The target is an AraC effector-binding domain-containing protein from Bacillales.

Target sequence: MEPKVMKKEAFHVIGYQFEANLRGIEEGDLGKKTLARLQENAGSILNKCGNHVYLVQLYPMKEDFNAFEDKFTQIIGYEVSNAIDVPEGAILHTIPENFYVTYTHQGPEAELYKTYDYLYGKWLRENGYAPIRYDMERWDERYKPDDSDNEIDVFIAVQKK

Starting minibinder sequence: LEWFLGLPPILFEEIFEALERARERRDDGDEDAEDEIRATREFRREIVRLLDEAAEEVRRRRQ

Co-folded model of the target and the binder:
């Protein structure tokens, strides 16, 4: 499979956010807990566009970002067509219209870093793209994180150099 | 949703940019740039090695 560039219209997610870094992982299972919270409250989120979930990762705009020490924001939410009646404790996040490098990761979630190393560490440079400070994953019925037939759609926000 | 989610994927692009900046400094005659290039490549290899080991451990525990 080869990465593609696509334009994606603006869209909304309703879900829950948390700050992440290596420290947060050591003290808890924030991602699994957040997904569980989203699933428990799915009935309160109106106007969902199907059952897929987005993981949105927002990186700070500071020039000296330290990937080990600095926090970045993760949002886990359902796509919604009209963002009304946000449940208590949930947030609305609107992803702007943009261009993305997209690629479907195949294999266990534990190996997803190989896909990111390929896209961020090689493919963008070789194809003349610069990243913008966010990326996303789309989880649907193919999401089976421990299975070899797991599939995760990856979207890296980019601009042409 | 494992510990991999706490390591920001954009790290891989930041490593690449650091290499590019160091190579530009070497081309401009900075005497320390060659050592910096070597250190940055070793850092990347170490990160990938640790992630490979962690992924292998996850697979082993599932068996």
């Amino acid at each position: 499979m080869e990465p593609k560039v696509m334009k994606k219209e603006a869209f909304h997610v309703i879900g829950y956010q948390f700050e992440a870094n290596l420290r947060g992982i050591e003290e808890g299972d924030l991602g699994k807990k957040t997904l569980a919270r989203l699933q428990e409250n799915a009935g309160s989120i109106l106007n969902k566009c199907g059952n897929h979930v987005y993981l949105v990762q927002l990186y700070p705009m500071k020039e000296d970002f330290n990937a080990f020490e600095d926090k970045f924001t993760q949002i886990i939410g359902y796509e919604v067509s009209n963002a009304i009646d946000v449940p208590e404790g949930a947030i609305l996040h609107t992803i702007p219209e943009n261009f993305y490098v997209t690629y479907t990761h195949q294999g266990p979630e534990a190996e997803l870093y190989k896909t990111y190393d390929y896209l961020y560490g090689k493919w963008l440079r070789e194809n003349g793209y610069a990243p913008i400070r966010y990326d996303m994953e789309r989880w649907d019925e193919r999401y089976k994180p421990d299975d070899s037939d797991n599939e995760i759609d990856v979207f890296i926000a980019v601009q042409k150099k | 949703l494992e510990w991999f989610l706490g390591l920001p994927p954009i790290l891989f692009e930041e490593i690449f940019e650091a290499l590019e900046r160091a190579r530009e400094r070497r081309d401009d005659g900075d005497e320390d740039a060659e050592d910096e290039i070597r250190a940055t490549r070793e850092f990347r290899r170490e990160i990938v090695r640790l992630l490979d080991e962690a992924a292998e451990e996850v697979r082993r525990r599932r068996q």

All structures and outcomes here are computed predictions of the interface, and none has been tested by experiment.

## Variant 1: P8R+I10A+D52E

P8R+I10A+D52E is a poorer predicted binder than the starting design, which remains the incumbent. Binder Pro8 rests against target Tyr59, Ala67 and Phe72, and binder Ile10 against target Tyr59, Tyr120 and Arg133. On the binder's second helix, Asp52 hydrogen-bonds to target Tyr113. The variant cannot be placed reliably, and no single mutation can be blamed.

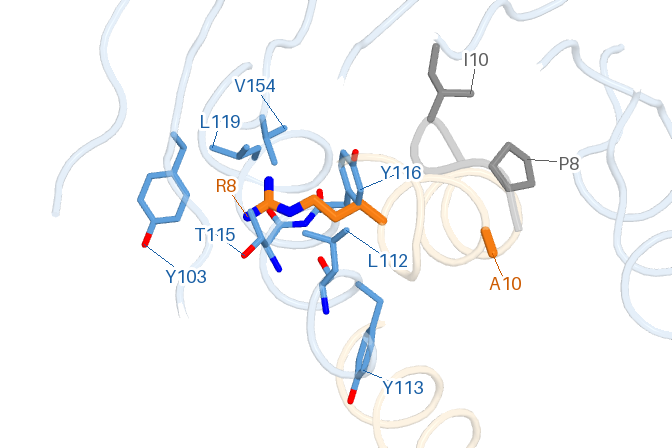
P8R and I10A laid onto the earlier pose near target Leu112, Tyr113 and Tyr116, with old side chains gray, new ones orange and target residues blue. Only one of the repeated predictions is pictured each time, with dashes for its possible hydrogen bonds; the text counts only contacts that most of the models share.

## Variant 2: F12Y

With F12Y, the modelled interaction gets weaker. Phe12, on the binder's first helix, lies against target Tyr116 and Asp117. Tyrosine adds only a hydroxyl, which may lack room or a hydrogen-bond partner here, though the variant's placement is too uncertain to tell.

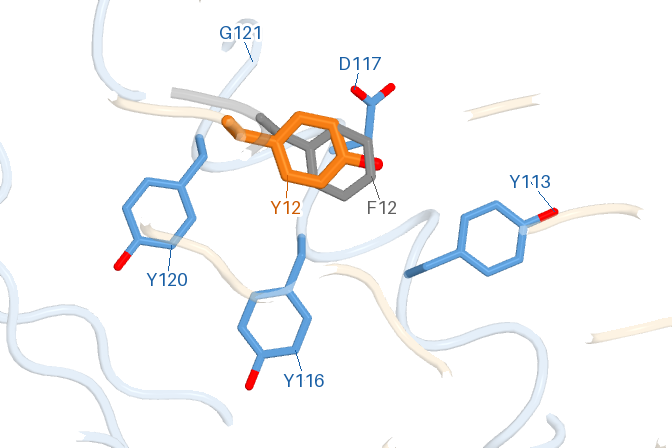
F12Y with target Tyr113, Tyr116, Asp117 and Tyr120.

## Variant 3: F12H+A55E+R62K

F12H+A55E+R62K brings a predicted loss. Besides making binder position 12 more polar, it puts a charge where binder Ala55 meets target Ala110 and replaces the arginine that pairs with target Asp147. Any of these could be costly, and no dependable pose emerges to distinguish them.

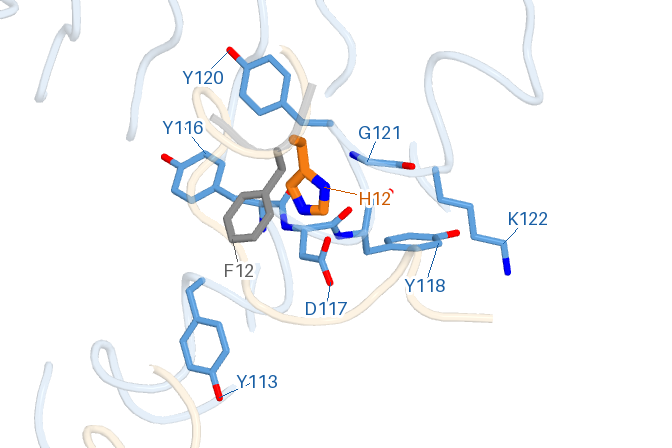
F12H laid onto the earlier pose near target Tyr116, Asp117 and Tyr120.

## Variant 4: E2Q+F12T+L51W

The predicted effect of E2Q+F12T+L51W is negative. Binder Glu2 only grazes target Glu109, so the likelier causes are the missing ring at binder position 12 or the added bulk where binder Leu51 meets target Tyr113. The new contacts cannot be assigned.

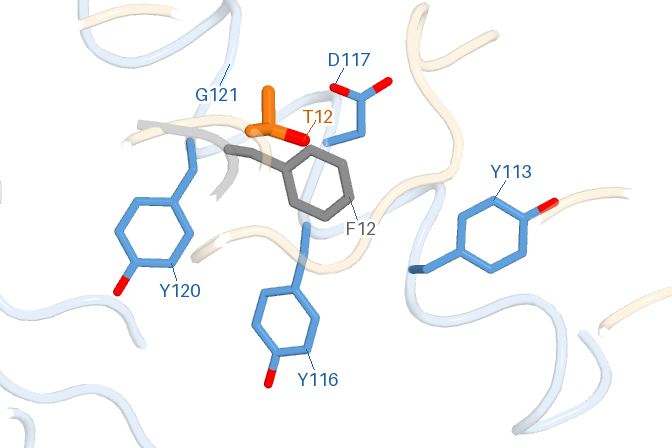
F12T laid onto the earlier pose near target Tyr113, Tyr116 and Asp117.

## Variant 5: I10Q

The modelled interface deteriorates with I10Q. The binder's isoleucine offers a branched hydrocarbon surface to target Tyr59 and Tyr120. A flexible, polar glutamine probably suits these aromatic neighbours less well, although the model settles on no clear arrangement.

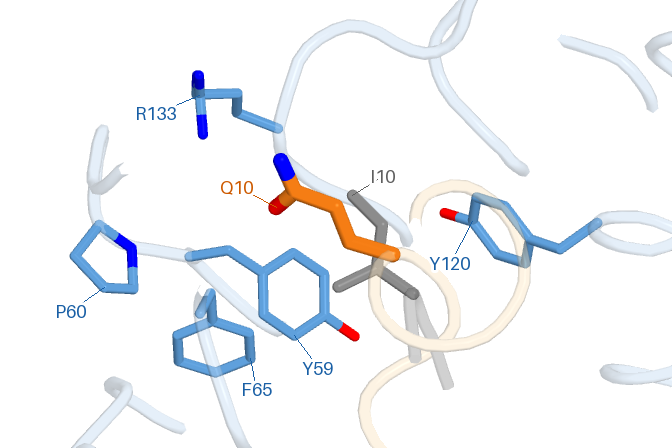
I10Q with target Tyr59, Phe65, Tyr120 and Arg133.

## Variant 6: P8E

P8E makes a poorer predicted binder, with no trustworthy pose. The binder's compact proline fits against target Tyr59, Ala67 and Phe72. A carboxylate in that largely nonpolar patch would plausibly shed water without finding a compensating charge.

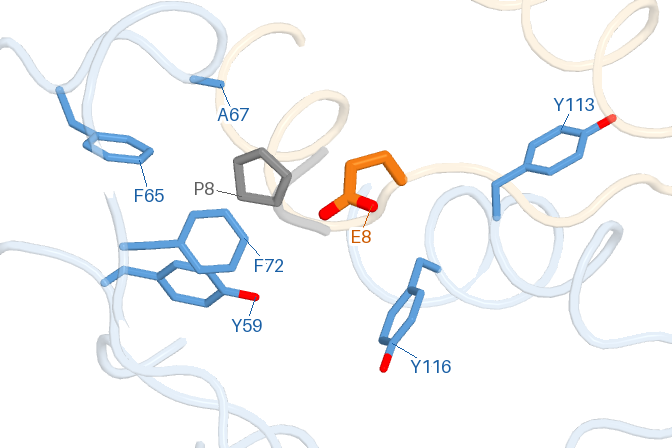
P8E laid onto the earlier pose near target Tyr59, Ala67 and Phe72.

## Variant 7: I10T

I10T gives a predicted loss and leaves the binder's placement unresolved. Threonine keeps isoleucine's branching but is smaller and more polar. Together with I10Q, this suggests that target Tyr59 and Tyr120 prefer a hydrophobic partner at this position.

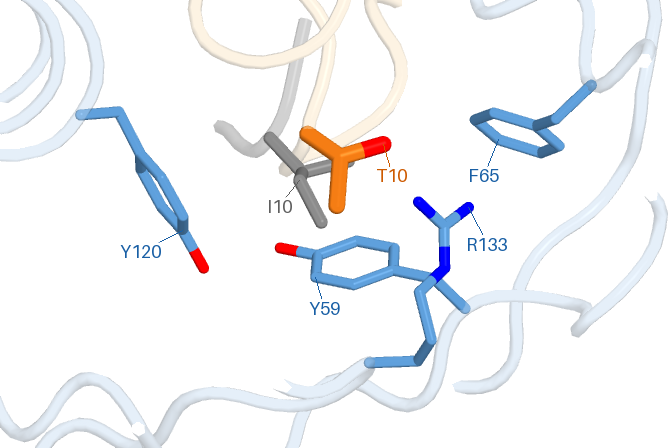
I10T laid onto the earlier pose near target Tyr59, Tyr120 and Arg133.

## Variant 8: E13Y

With E13Y, the modelled interaction gets much stronger, and this variant becomes the incumbent. Binder position 13 touches target Tyr120 and Pro131 both before and after. The gain probably comes from a better match to the same partners: a broad aromatic face suits those rings better than a charged glutamate does.

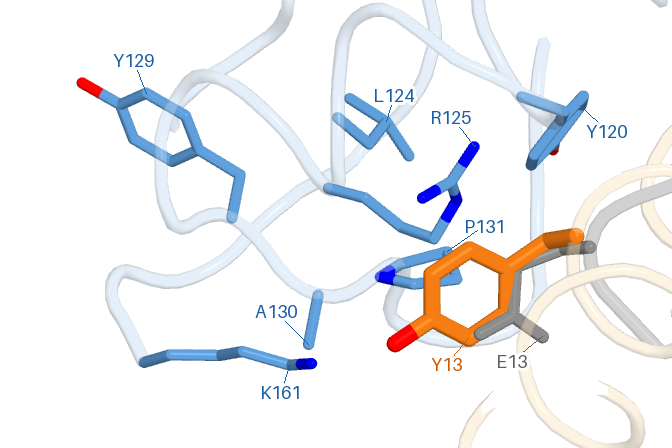
E13Y with target Tyr120, Leu124 and Pro131.

## Variant 9: L11F+F12Y+E14Q

The modelled interface deteriorates sharply with L11F+F12Y+E14Q. Binder Phe11 does not keep leucine's contact with target Ala67. Binder Gln14 trades a salt bridge with target Arg133 for a hydrogen bond to the backbone of target Phe65. Binder Tyr12 stays against target Tyr116 and Asp117, but F12Y is unfavorable alone and may contribute here too.

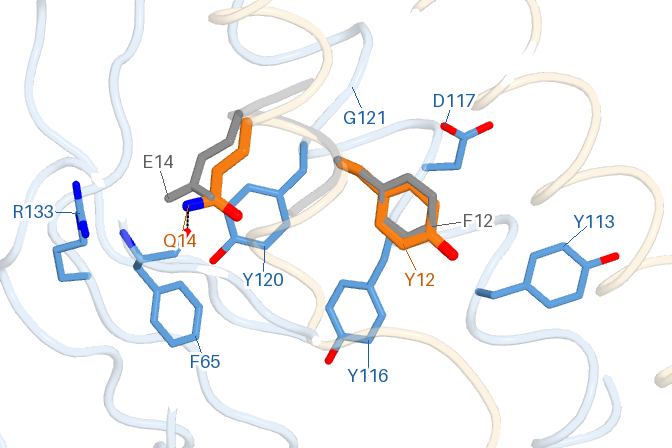
F12Y and E14Q with target Phe65, Tyr116, Asp117 and Arg133.

## Variant 10: W3F+L11A+F16Y

W3F+L11A+F16Y leaves predicted binding about the same and is not carried forward. Binder Trp3 contacts target Leu22 and Glu26, whereas phenylalanine only brushes target Ile25. Binder position 11 switches from target Ala67 to Phe68, and binder Tyr16 gains a hydrogen bond to target Asp117. The salt bridge to target Arg133 disappears. Gains and losses may cancel.

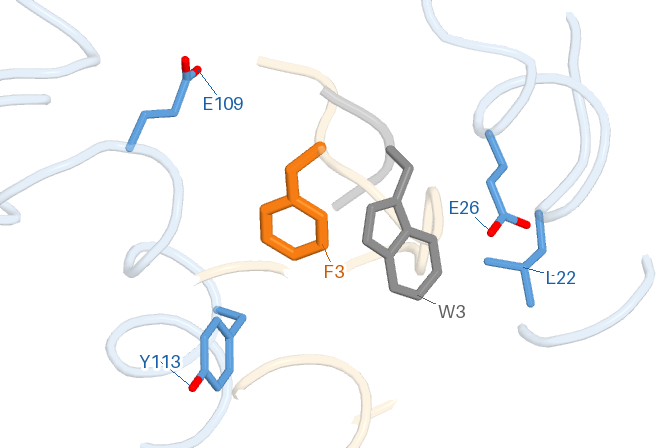
W3F with target Leu22, Glu26, Glu109 and Tyr113.

## Variant 11: F4Y

The predicted effect of F4Y is neutral, so the incumbent stands. Either ring at binder position 4 rests on target Ala110, and the added hydroxyl appears to be tolerated without finding a useful partner.

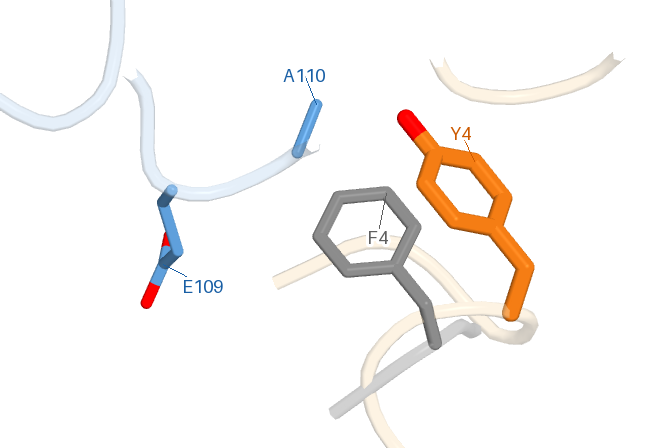
F4Y with target Glu109 and Ala110.

## Variant 12: E2Q+E14W+R44H

E2Q+E14W+R44H is a better predicted binder and becomes the incumbent. Binder Gln2 removes a negative charge near target Asp29. Binder Trp14 gives up the salt bridge with target Arg133 to lie against target Phe65, and binder His44 turns a salt bridge with target Asp117 into a hydrogen bond. Binder Trp3 also gains contact with target Gly31, Ile76 and Trp139. Aromatic packing and reduced repulsion may outweigh the lost ion pairs, but the contributions are not separated.

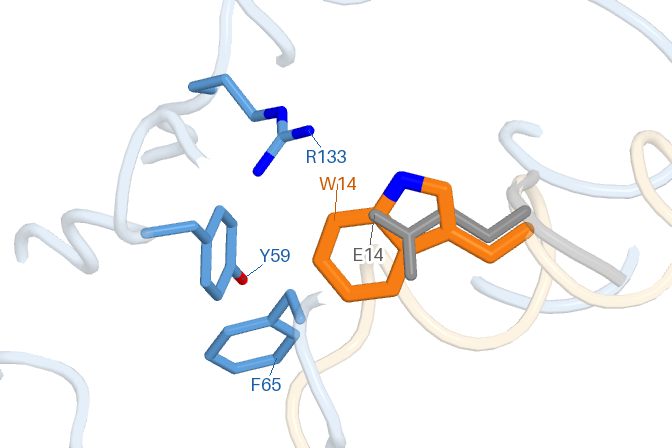
E14W with target Tyr59, Phe65 and Arg133.

## Variant 13: I10V+Y13W+H44I

I10V+Y13W+H44I causes a large predicted loss. It shrinks one binder side chain and enlarges another where both meet target Tyr120 and Pro131, and it removes a hydrogen-bond partner of target Asp117. Shape may matter as much as hydrophobicity here, but without a reliable pose the cause stays open.

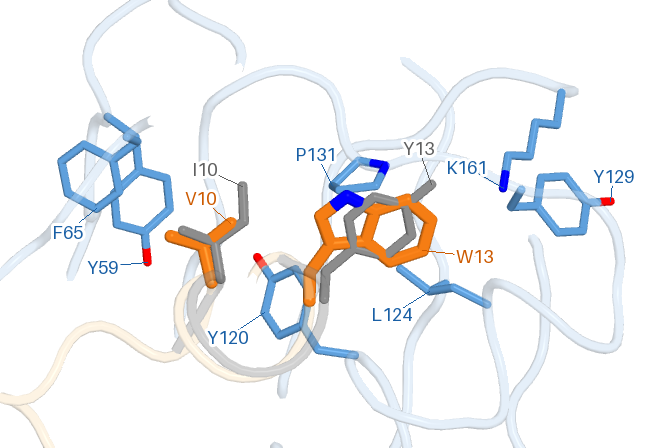
Y13W and I10V with target Tyr59, Tyr120 and Pro131.

## Variant 14: P8R+F16Y+L51F

The modelled interface improves with P8R+F16Y+L51F, and all three mutations pass into the incumbent. The binder shifts, and its Arg8 leaves proline's aromatic patch to run along target Leu112, Tyr113 and Tyr116, forming salt bridges with target Glu109 and Glu137. Binder Ile10 now reaches target Gln57 and Phe72. Binder Tyr16 hydrogen-bonds to target Asp117, while binder Phe51 keeps the contact with target Tyr113.

P8R also appears in the unfavorable variant 1, so its value may depend on its neighbours, perhaps including an intact binder Ile10.

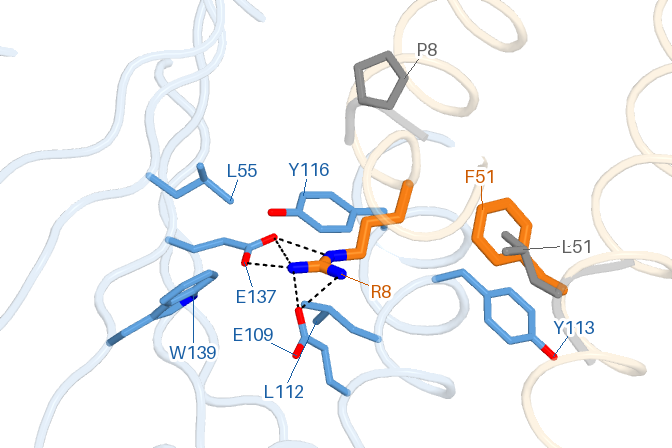
P8R and L51F, with the old binder laid onto the new pose, near target Glu109, Tyr113 and Glu137.

## Variant 15: F4L+R8P+F51L

The modelled interaction gets weaker with F4L+R8P+F51L. Binder Leu4 picks up target Ala110 and binder Leu51 still meets target Tyr113, but the pose shifts and binder Pro8 returns to target Tyr59 and Phe72. Losing arginine's salt bridges is a likely cause.

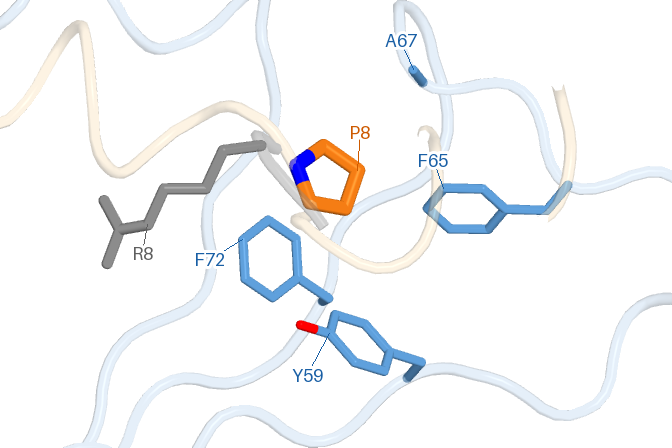
R8P, with the old binder laid onto the new pose, near target Tyr59, Phe65, Ala67 and Phe72.

## Variant 16: R8P

R8P alone yields a poorer predicted binder. The salt bridges to target Glu109 and Glu137 vanish, the binder moves, and its Ile10 leaves target Gln57 and Phe72. This isolates a benefit of arginine in the incumbent, probably because its long chain delivers a positive charge to those acidic residues.

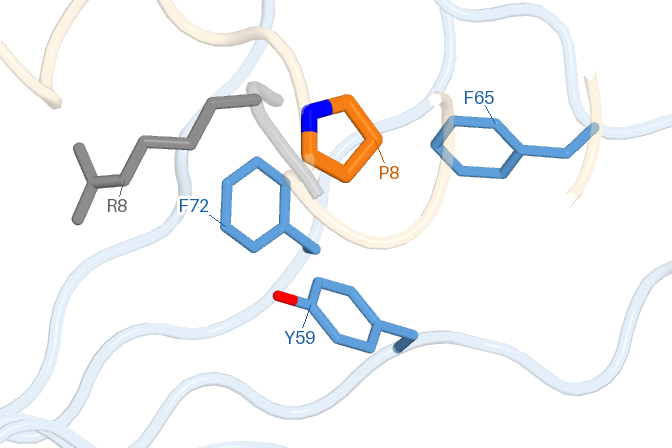
R8P, with the old binder laid onto the new pose, near target Tyr59, Phe65 and Phe72.

## Variant 17: Y16F

The predicted effect of Y16F is strongly negative. Binder Tyr16 hydrogen-bonds to target Asp117 and lies against target Tyr120 and Gly121. Without the hydroxyl, the binder adopts a different pose in which the ring only skims target Arg125. The hydrogen bond seems to anchor this particular arrangement, since the same tyrosine comes with no net gain in variant 10.

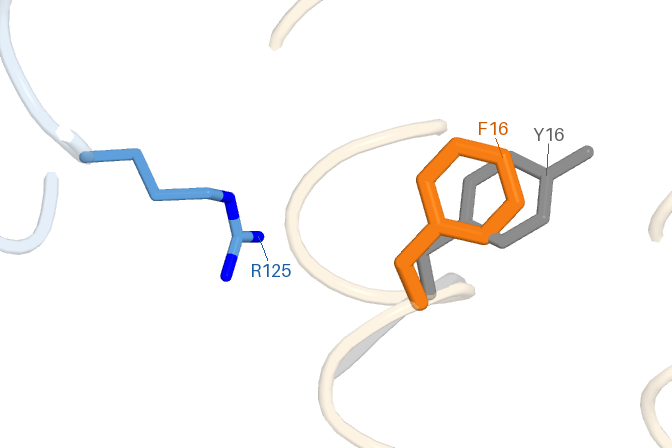
Y16F, with the old binder laid onto the new pose, near target Arg125.

## Variant 18: W14E+Y16F+F51L

W14E+Y16F+F51L is a predicted loss. Binder Trp14 covers the target loop from Phe65 to Phe68, where glutamate finds no lasting contact. Binder Leu51 stays on target Tyr113, but binder Phe16 cannot hydrogen-bond to target Asp117, and binder Arg8 parts from target Glu109 as the pose shifts. The contacts do not explain why the loss is milder than with Y16F alone.

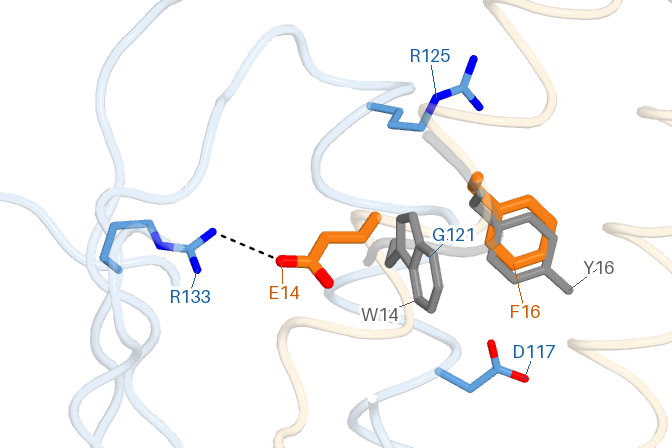
Y16F and W14E, with the old binder laid onto the new pose, near target Asp117, Gly121 and Arg133.

## Variant 19: R8P+W14E+Y16F

R8P+W14E+Y16F is a far poorer predicted binder. In the shifted pose, binder Glu14 regains its salt bridge with target Arg133 and binder Pro8 returns to the aromatic patch. These contacts apparently cannot replace arginine's ion pairs, tryptophan's hold on the loop and tyrosine's hydrogen bond together.

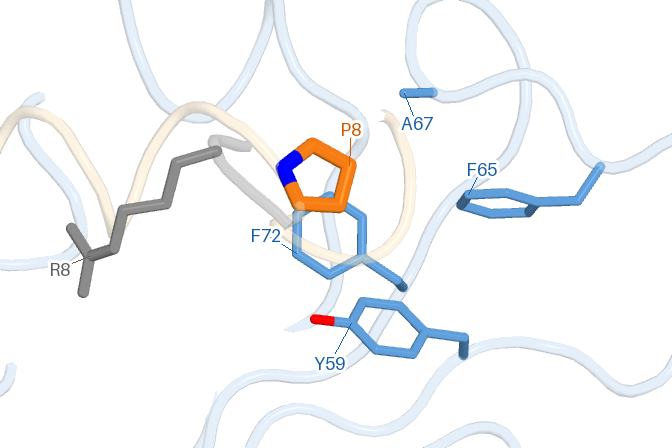
R8P, with the old binder laid onto the new pose, beside target Tyr59, Phe65, Ala67 and Phe72.

## The final design

Variant 14 is the best of the series and a far better predicted binder than the start, with a confidently modelled interface. It carries E2Q+P8R+E13Y+E14W+F16Y+R44H+L51F.

Final sequence: LQWFLGLRPILFYWIYEALERARERRDDGDEDAEDEIRATREFHREIVRLFDEAAEEVRRRRQ

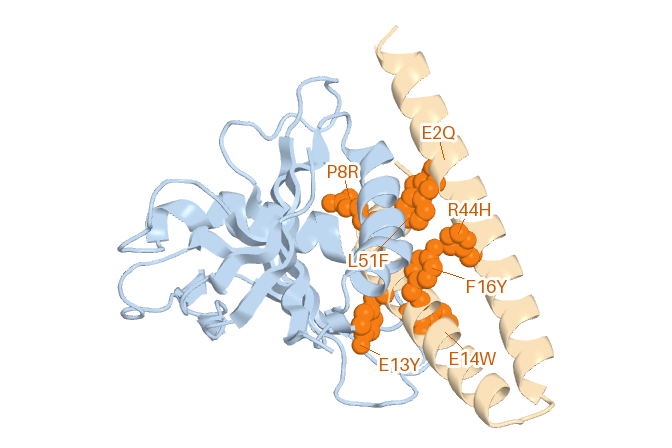
The whole final complex, with the target pale blue, the binder pale orange and side chains that differ from the start as orange spheres.

The predictions favor a binder whose first helix combines aromatic packing with well-placed polar groups. Single mutations support an aromatic tyrosine at binder position 13 against target Tyr120 and Pro131, a long, positive arginine at position 8 for target Glu109 and Glu137, and a tyrosine hydroxyl at position 16 for target Asp117. They also support the nonpolar binder residues Ile10 and Phe12, beside target Tyr59 and Tyr116 respectively.

Binder Trp14 on the target's Phe65 loop appears useful, though it is tested only in combination. The same limit applies to the binder's second helix, where His44 meets target Asp117 and Phe51 meets target Tyr113.

The predictions disfavor more polar replacements at binder positions 10 and 12, glutamate at positions 8 and 13, and, in the final arrangement, proline at position 8 or removal of the hydroxyl at position 16.